# Mutations in a minibinder designed against adenylate cyclase

The target was adenylate cyclase from Pseudomonadota.

Target sequence: MAVEIERKFLVISDGWRAGADAGRILRQGYVAHDGDASVRVRLSGNEAWLTVKSGRTGLVRDEFEYAIPAADAAEMLDRLCADRVVGKTRYRVPHDGKVWEVDVFAGAVEGLILAEVEMHSVDERFDLPDWVGGEVTNDPRFRNSAIALLQGFETAD

Starting binder sequence: MKKVKRILEKYMREFRKESKDMNIEEFRKFMRKFVKELQENGIDPKSEDAKEAKKELIRLWLNIPQ

Computed backbone of the complex, before any changes:
Amino acid sequence: MAVEIERKFLVISDGWRAGADAGRILRQGYVAHDGDASVRVRLSGNEAWLTVKSGRTGLVRDEFEYAIPAADAAEMLDRLCADRVVGKTRYRVPHDGKVWEVDVFAGAVEGLILAEVEMHSVDERFDLPDWVGGEVTNDPRFRNSAIALLQGFETAD
Amino acid sequence: MKKVKRILEKYMREFRKESKDMNIEEFRKFMRKFVKELQENGIDPKSEDAKEAKKELIRLWLNIPQ
């Protein structure tokens, strides 16, 4: 898929947990992050991906994603992404015909919970769950690449 | 612990006075100053107290509950 349309929100209460799946632990890091684009490695269990995303803000982003060997991803995370690694648990949460992804972050940003929902078009309408708060779709502080940079304050060495 | 809390309170006051709109690069510089001051006061930046203090500054910058 070359184009992703999504909205992102702060999570302000626990109401999502009753409908959530078991969750998947994600480790992800940024090999490169330079203005208009990012290169991300993500590892989850035995699966891994290399993703190139545009630096565009708002609802719409270019995305190019490729499966890669998990062993390569682990090595890339350990050796190339040291101060830009994010750990989080991602839950899938059905709500009113959509599946929300709720990310519970670990590390330096512990306490942060974000919800994302993918849309079919920029003008799609749907009701927001009562457990979301402010929309942060266009806030650069809540991009995963920015959150990854904050993790560097916790890392050793 | 008492030193960490005192230094953290100084930096929280400084943040509130100086900038409400730090971008990520400005915030990283701010945090590096905080870490440097911890080190100058003999505090290990990897200690549990220092880690918790860094999280409080991050939550302040993100404007999320402490």

All structures and outcomes described here were computed, and no affinity was measured.

(1) The binder was altered by F27D/R32H/K55N/L62K, and its predicted grip on the target was greatly loosened relative to the starting design, which served as the baseline. Binder Phe27, in helix 2, had rested on target Leu150, whereas Arg32 had no stable partner. In binder helix 3, Lys55 had formed a salt bridge with target Glu110, and Leu62 had lain against target Arg141 and Phe142. The candidate could not be placed reliably. Charging two hydrophobic positions and removing an ion pair were all plausible causes.

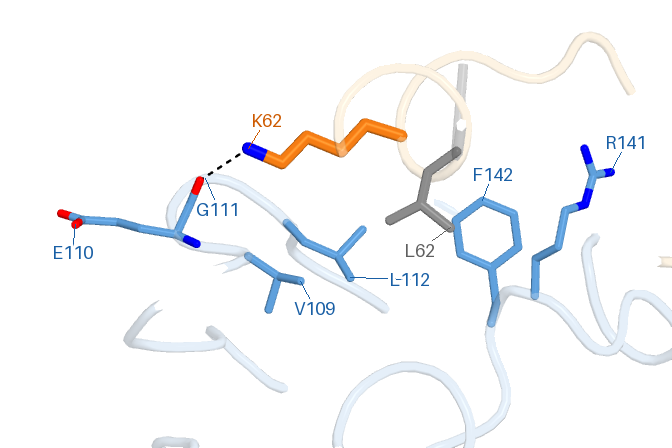
L62K near target Glu110, Leu112, Arg141 and Phe142, with the old side chain in gray, the new one in orange and target residues in blue. Throughout, dashed lines are the polar contacts of just the one model drawn; the text follows the consensus of the predictions, so the two can differ.

(2) The predicted effect of F27V/K46F/K54R/L62Y was much weaker binding, and no dependable binding geometry emerged. Valine shortened the binder side chain that had reached target Leu150, while tyrosine added bulk and a hydroxyl beside target Phe142. Binder Lys54 had hydrogen-bonded to the backbone of target Phe153, and loop residue Lys46 had made no lasting contact. The four effects could not be separated.

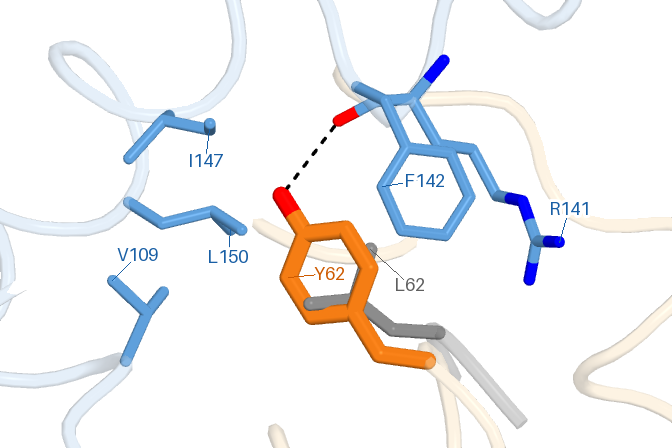
L62Y near target Val109, Arg141, Phe142 and Leu150.

(3) R28W/R59G was expected to weaken binding. Binder Trp28 lay against target Leu149 and Phe153, as the arginine had. Gly59, however, lost the hydrogen bond that binder Arg59 had made to the backbone of target Glu110, and binder Ile24 left target Leu150. The aromatic ring thus found no new partner, while glycine removed a polar anchor and may have destabilized helix 3.

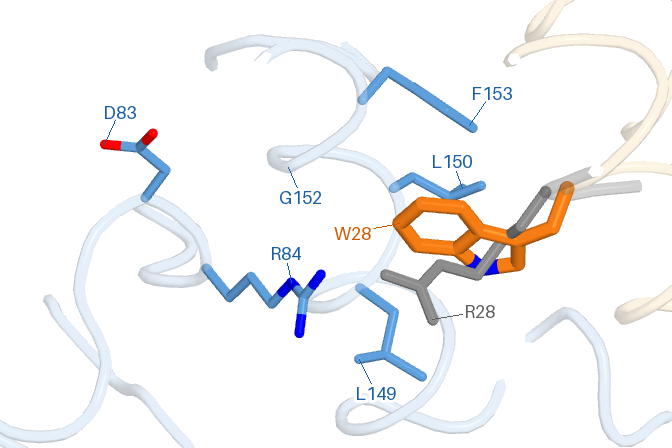
R28W near target Asp83, Leu149, Leu150 and Phe153.

(4) F27H/R32F/K51G/L62N made for a far worse predicted binder, whose position on the target was uncertain. Polar side chains replaced binder Phe27 and Leu62, which had covered target Leu150 and Phe142, respectively, and this probably suited those nonpolar surfaces poorly. Glycine also removed the binder side chain that had touched target Glu154, while position 32 had held no steady contact to lose.

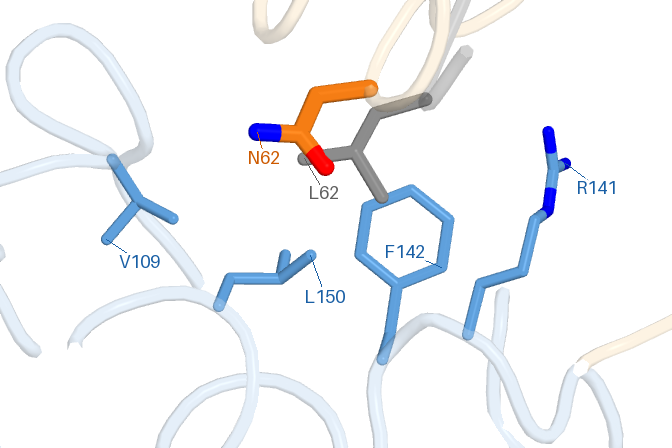
L62N, superimposed on the baseline pose, near target Val109, Arg141, Phe142 and Leu150.

(5) Computed against the baseline, I24F/R28H/K51N/L62P was strongly negative for binding and gave no trustworthy pose. Binder Ile24 had contacted target Leu150, binder Arg28 target Leu149 and Phe153, and binder Lys51 target Glu154. Proline lacks the backbone NH used in helical hydrogen bonding, so it may have distorted the end of helix 3 besides removing Leu62, although no mutation was isolated.

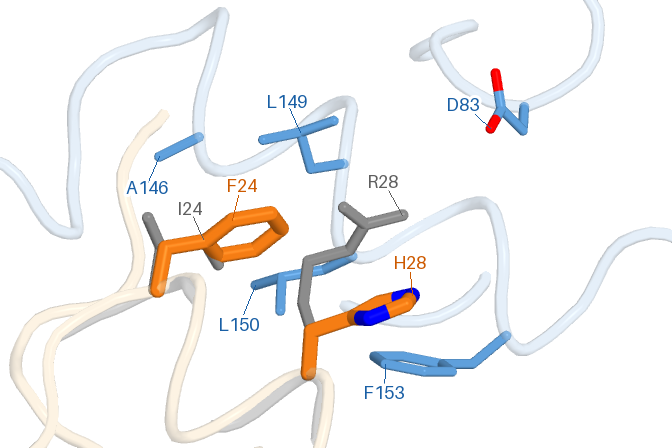
R28H and I24F, superimposed on the baseline pose, near target Ala146, Leu149, Leu150 and Phe153.

(6) The binder was given F27I/R28N/M31L/L62Q, and its modelled hold on the target slackened sharply, leaving no reliable pose. Binder Phe27, Arg28 and Met31 had together covered target Leu149, Leu150 and Phe153, and their replacements had less reach. Glutamine placed a polar amide where binder Leu62 had met target Phe142. Every candidate so far that lacked a credible pose had replaced Leu62, but always alongside other mutations.

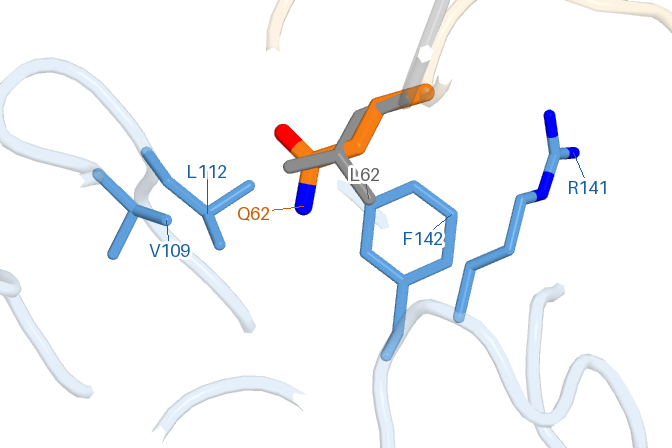
L62Q near target Val109, Leu112, Arg141 and Phe142.

(7) The predicted effect of N63G was stronger binding, and this candidate became the baseline. Binder position 63, in the loop after helix 3, only grazed target Arg141 with either residue, but neighboring Ile64 gained a contact with target Leu10. Glycine tolerates backbone angles that are unfavorable for most residues, and may have let the binder's tail settle more closely against the target.

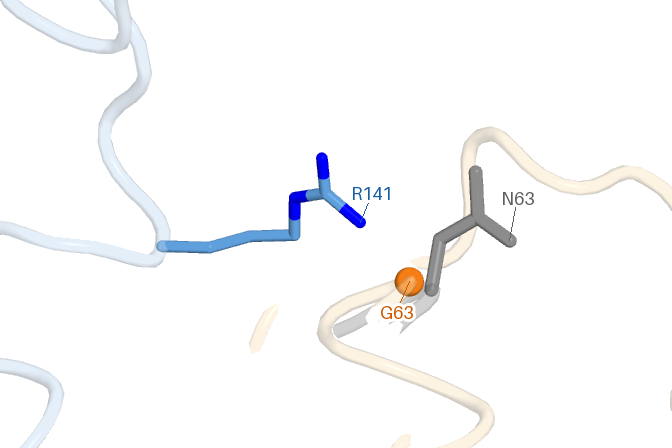
N63G near target Arg141.

(8) L62I was expected to weaken binding severely. The packing of binder Leu62 against target Arg141 and Phe142 gave way to a complex that could not be modelled with confidence. Isoleucine matches leucine in size and hydrophobicity, but branches closer to the backbone and is less favorable in helices. This single mutation suggested that the site depended on leucine's shape, and that losing it could have sufficed to explain the earlier uncertain poses.

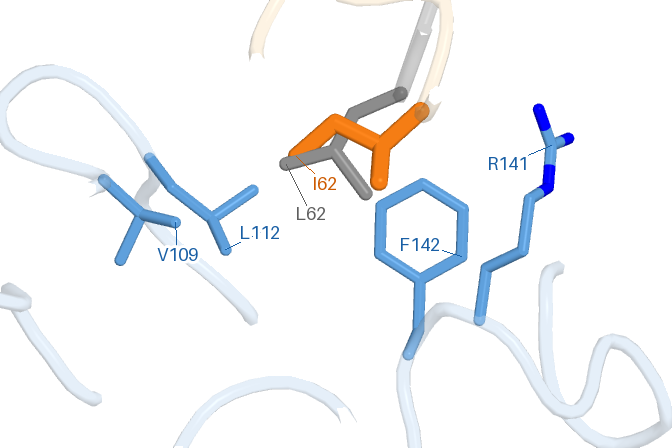
L62I near target Val109, Leu112, Arg141 and Phe142.

(9) I24V/W61Y made for a better predicted binder, and both mutations were carried forward. In this baseline, binder Ile24 had touched target Leu149 and Leu150, whereas Val24 touched Ala146 and Leu149. Binder Tyr61 preserved tryptophan's packing on target Arg141 and Leu150, as well as its main-chain hydrogen bond to Arg141. Binder Arg28 gained a hydrogen bond to the backbone of target Leu149, and binder Leu62 reached target Leu150. The smaller side chains may have allowed closer seating, though neither could be credited alone.

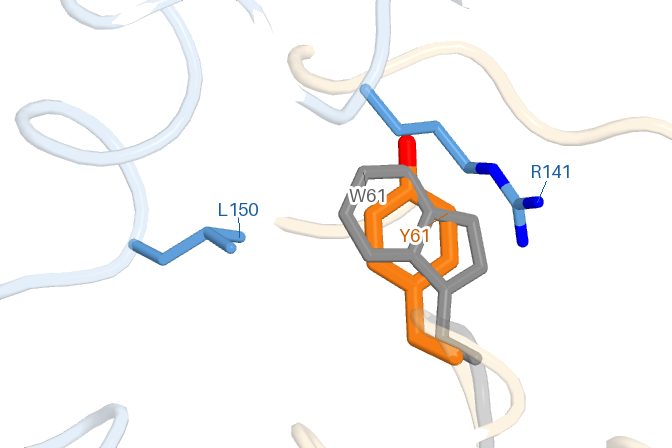
W61Y near target Arg141 and Leu150.

(10) In the computed comparison with the new baseline, E25R/Q39D/K55T/I58E was strongly unfavorable for binding, with no well-defined pose. Binder Glu25 had only brushed target Leu149, but binder Gln39 had hydrogen-bonded to the backbone of target Ala156. Binder Lys55 and Ile58 had both rested on target Ala108, with Lys55 also pairing with Glu110. Removing that positive charge and introducing a carboxylate nearby probably suited this acidic target loop poorly.

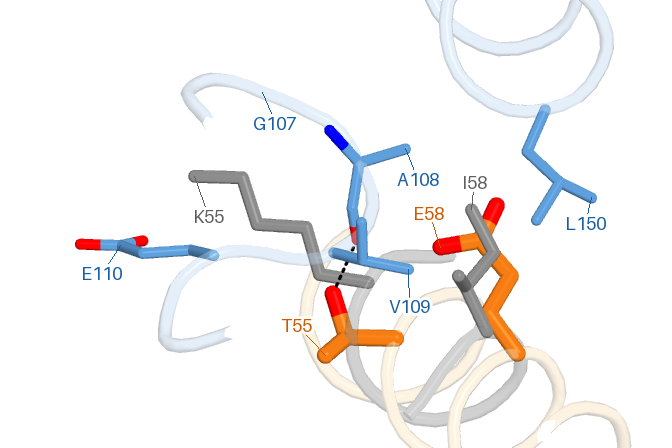
I58E and K55T near target Ala108, Val109, Glu110 and Leu150.

(11) The binder was modified by R28H/K54Q/K55Y/L62E, and its predicted grip became much looser. No convincing placement was found. The mutations replaced the binder's hydrogen-bond donors to the backbones of target Leu149 (Arg28) and Phe153 (Lys54), and removed its salt bridge to target Glu110. They also put a charge where binder Leu62 had covered target Phe142 and Leu150. Given candidate 8, losing that leucine may have been enough.

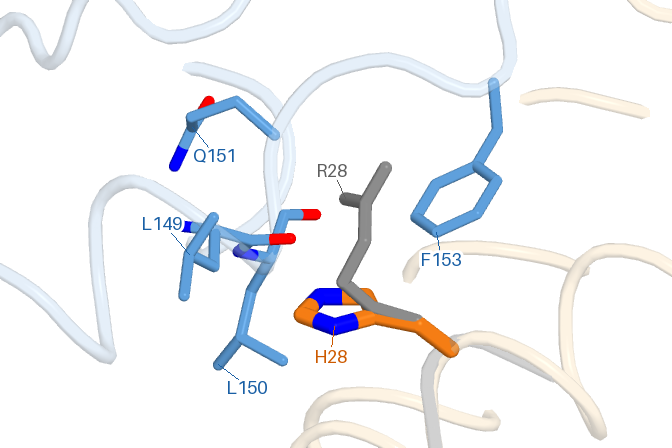
R28H, superimposed on the baseline pose, near target Leu149, Leu150, Gln151 and Phe153.

(12) The modelled result of R28Y/M31Q/Q39E/K51N was weaker binding. Binder Tyr28 still lay on target Leu149 and Phe153, but exchanged the hydrogen bond to the Leu149 backbone for one to target Asp83. Binder Gln31 kept methionine's contact with target Phe153, although with a more polar group, and Asn51 merely skimmed target Glu154, where lysine no longer had a steady contact. Binder Glu39 lost the bond to the target Ala156 backbone, consistent with a carboxylate being unable to donate to a carbonyl.

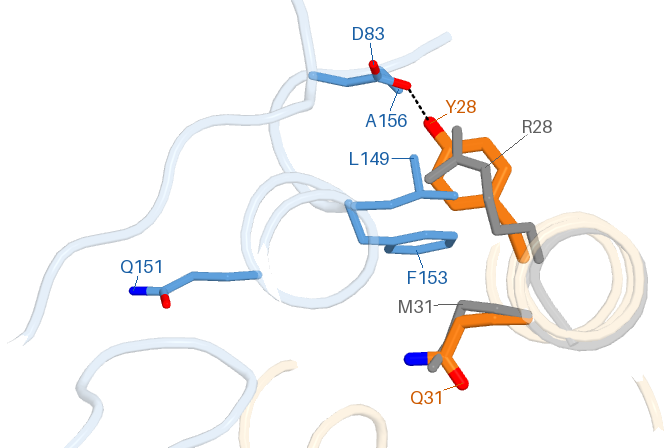
R28Y and M31Q near target Asp83, Leu149, Phe153 and Ala156.

(13) Q39R/K54I was expected to leave binding about as it was, and was not retained. Binder Arg39 bonded to the backbone of target Thr155 instead of Ala156. Binder Ile54 replaced lysine's hydrogen bond to the target Phe153 backbone with nonpolar packing on that residue. Binder Val35 also reached target Phe153, and binder Arg28 formed a salt bridge with target Asp83. The gains and losses may have offset each other.

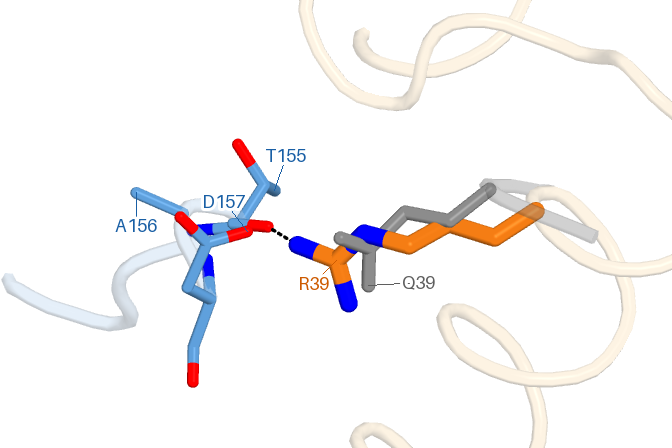
Q39R near target Thr155, Ala156 and Asp157.

(14) R32F/I64L made for a worse binder in the prediction. Binder Arg32 had by now come to rest on target Phe153, but Phe32 found no steady partner. Binder Leu64 touched target Leu112 as isoleucine had. Binder Phe27 and Ile58 gained contact with target Phe153, while binder Arg28 traded its bond to the target Leu149 backbone for a salt bridge with Asp83. These mixed changes did not clearly explain the decline.

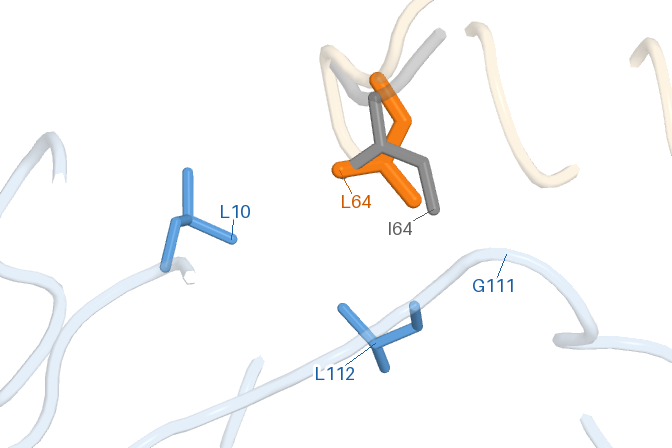
I64L near target Leu10, Gly111 and Leu112.

(15) Computed against the baseline, R32F/Q39R/K46R/K54I was positive for binding, and all four mutations were kept. Binder Phe32 now lay on target Phe153 and Ala156, and Arg39 preserved the hydrogen bond to the Ala156 backbone. Binder Ile54 gave up lysine's hydrogen bond and packed against target Phe153 and Glu154. Binder Arg46 touched target Glu154, as Lys46 had in this baseline. Binder Val35 and Ile58 joined the cluster around target Phe153, and Pro45 reached Glu154. Three of these mutations had appeared without net benefit in candidates 13 and 14, so the gain may have required the combination, or K46R, which was never tested alone.

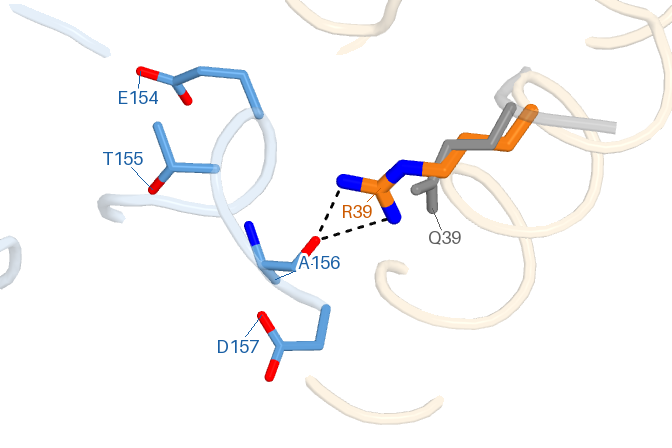
Q39R near target Glu154, Thr155, Ala156 and Asp157.

(16) The binder was changed by R28S/I58K/R59A/I64L, and its modelled grip was markedly loosened. Binder Ser28 kept only target Phe153, losing Leu149, and Ala59 lost the bond to the target Glu110 backbone. Binder Lys58 still touched target Phe153 and hydrogen-bonded to the backbones of Ala108 and Leu150, while Leu64 met target Leu10 instead of Leu112. Binder Ile54 left target Phe153, and Lys55 lost both Ala108 and its salt bridge with Glu110. The new hydrogen bonds apparently could not compensate for the lost anchors and a charge among nonpolar residues.

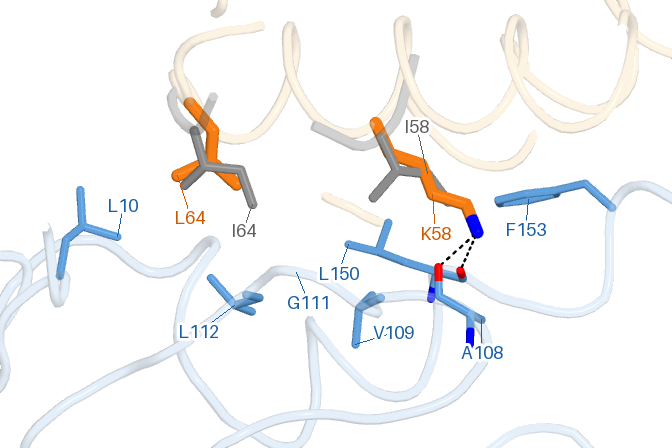
I58K and I64L near target Leu10, Ala108, Leu112, Leu150 and Phe153.

(17) The predicted effect of N23T/E25Y was neither stronger nor weaker binding, so the baseline stood. Binder loop position 23 had no stable partner with either residue. Binder Tyr25 rested on target Leu149, which glutamate had scarcely reached, but this apparently peripheral contact brought no clear benefit.

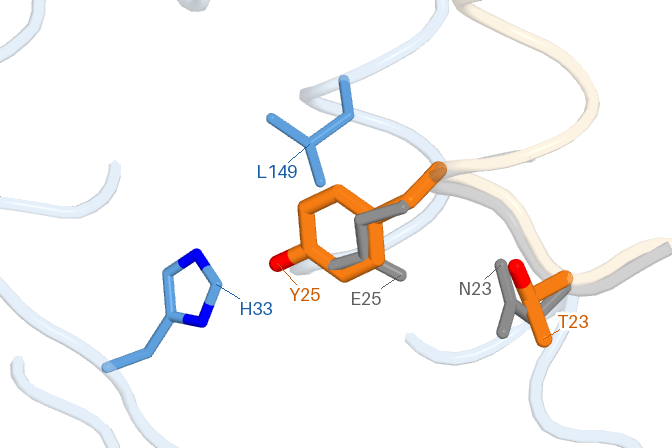
E25Y and N23T near target His33 and Leu149.

(18) R39L was expected to weaken binding. Leucine's side chain could not reproduce the hydrogen bond from binder Arg39 to the target Ala156 backbone, and made no steady contact of its own. Binder Phe32, Val35 and Pro45 also lost their contacts with target Ala156, Phe153 and Glu154, respectively. This suggested that the arginine helped hold the end of the target chain against the binder.

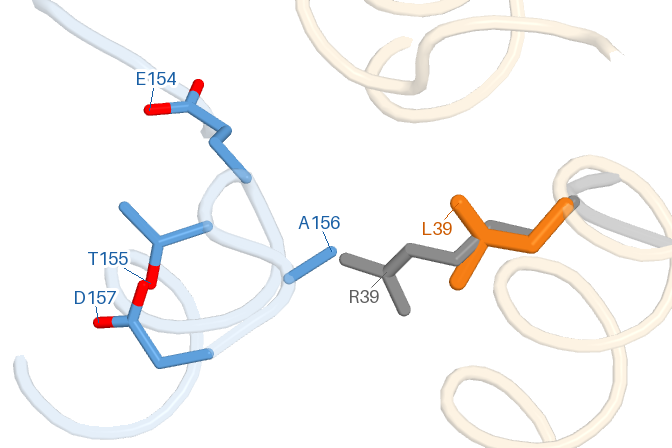
R39L near target Glu154, Thr155, Ala156 and Asp157.

The best design overall was candidate 15, which carried I24V/R32F/Q39R/K46R/K54I/W61Y/N63G. Its interface was modelled with confidence, and its predicted binding was far better than that of the starting design.

Final binder sequence: MKKVKRILEKYMREFRKESKDMNVEEFRKFMFKFVKELRENGIDPRSEDAKEAIKELIRLYLGIPQ

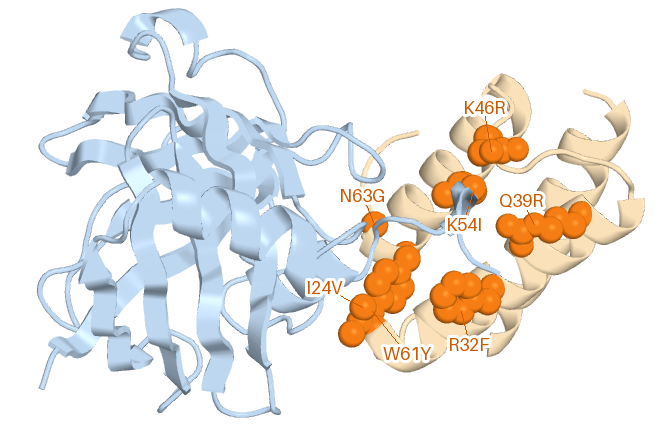
The final complex, with the target in pale blue, the binder in pale orange and side chains that differ from the start as orange spheres.

The predictions favored a nonpolar core on two binder helices. Binder Leu62, against target Phe142 and Leu150, was the clearest requirement, since even isoleucine was not tolerated. Binder Val24, Phe27 and Tyr61 supplied further aliphatic and aromatic cover for target Leu150, while Met31, Phe32, Val35, Ile54 and Ile58 surrounded target Phe153. In the binder's tail, flexible Gly63 was preferred to asparagine, and Ile64 rested on target Leu112.

Around this core, the predictions favored long, basic binder side chains: Arg28, Arg39 and Arg59 bonding to the backbones of target Leu149, Ala156 and Glu110, respectively, with Lys55 pairing with Glu110 and Arg46 lying against Glu154. They argued against replacing Leu62 or placing leucine at binder position 39. Less certainly, because these mutations came in groups, they disfavored polar residues at binder position 27, charges at 58, acids at 39, and removal of the basic side chains at 28, 55 and 59.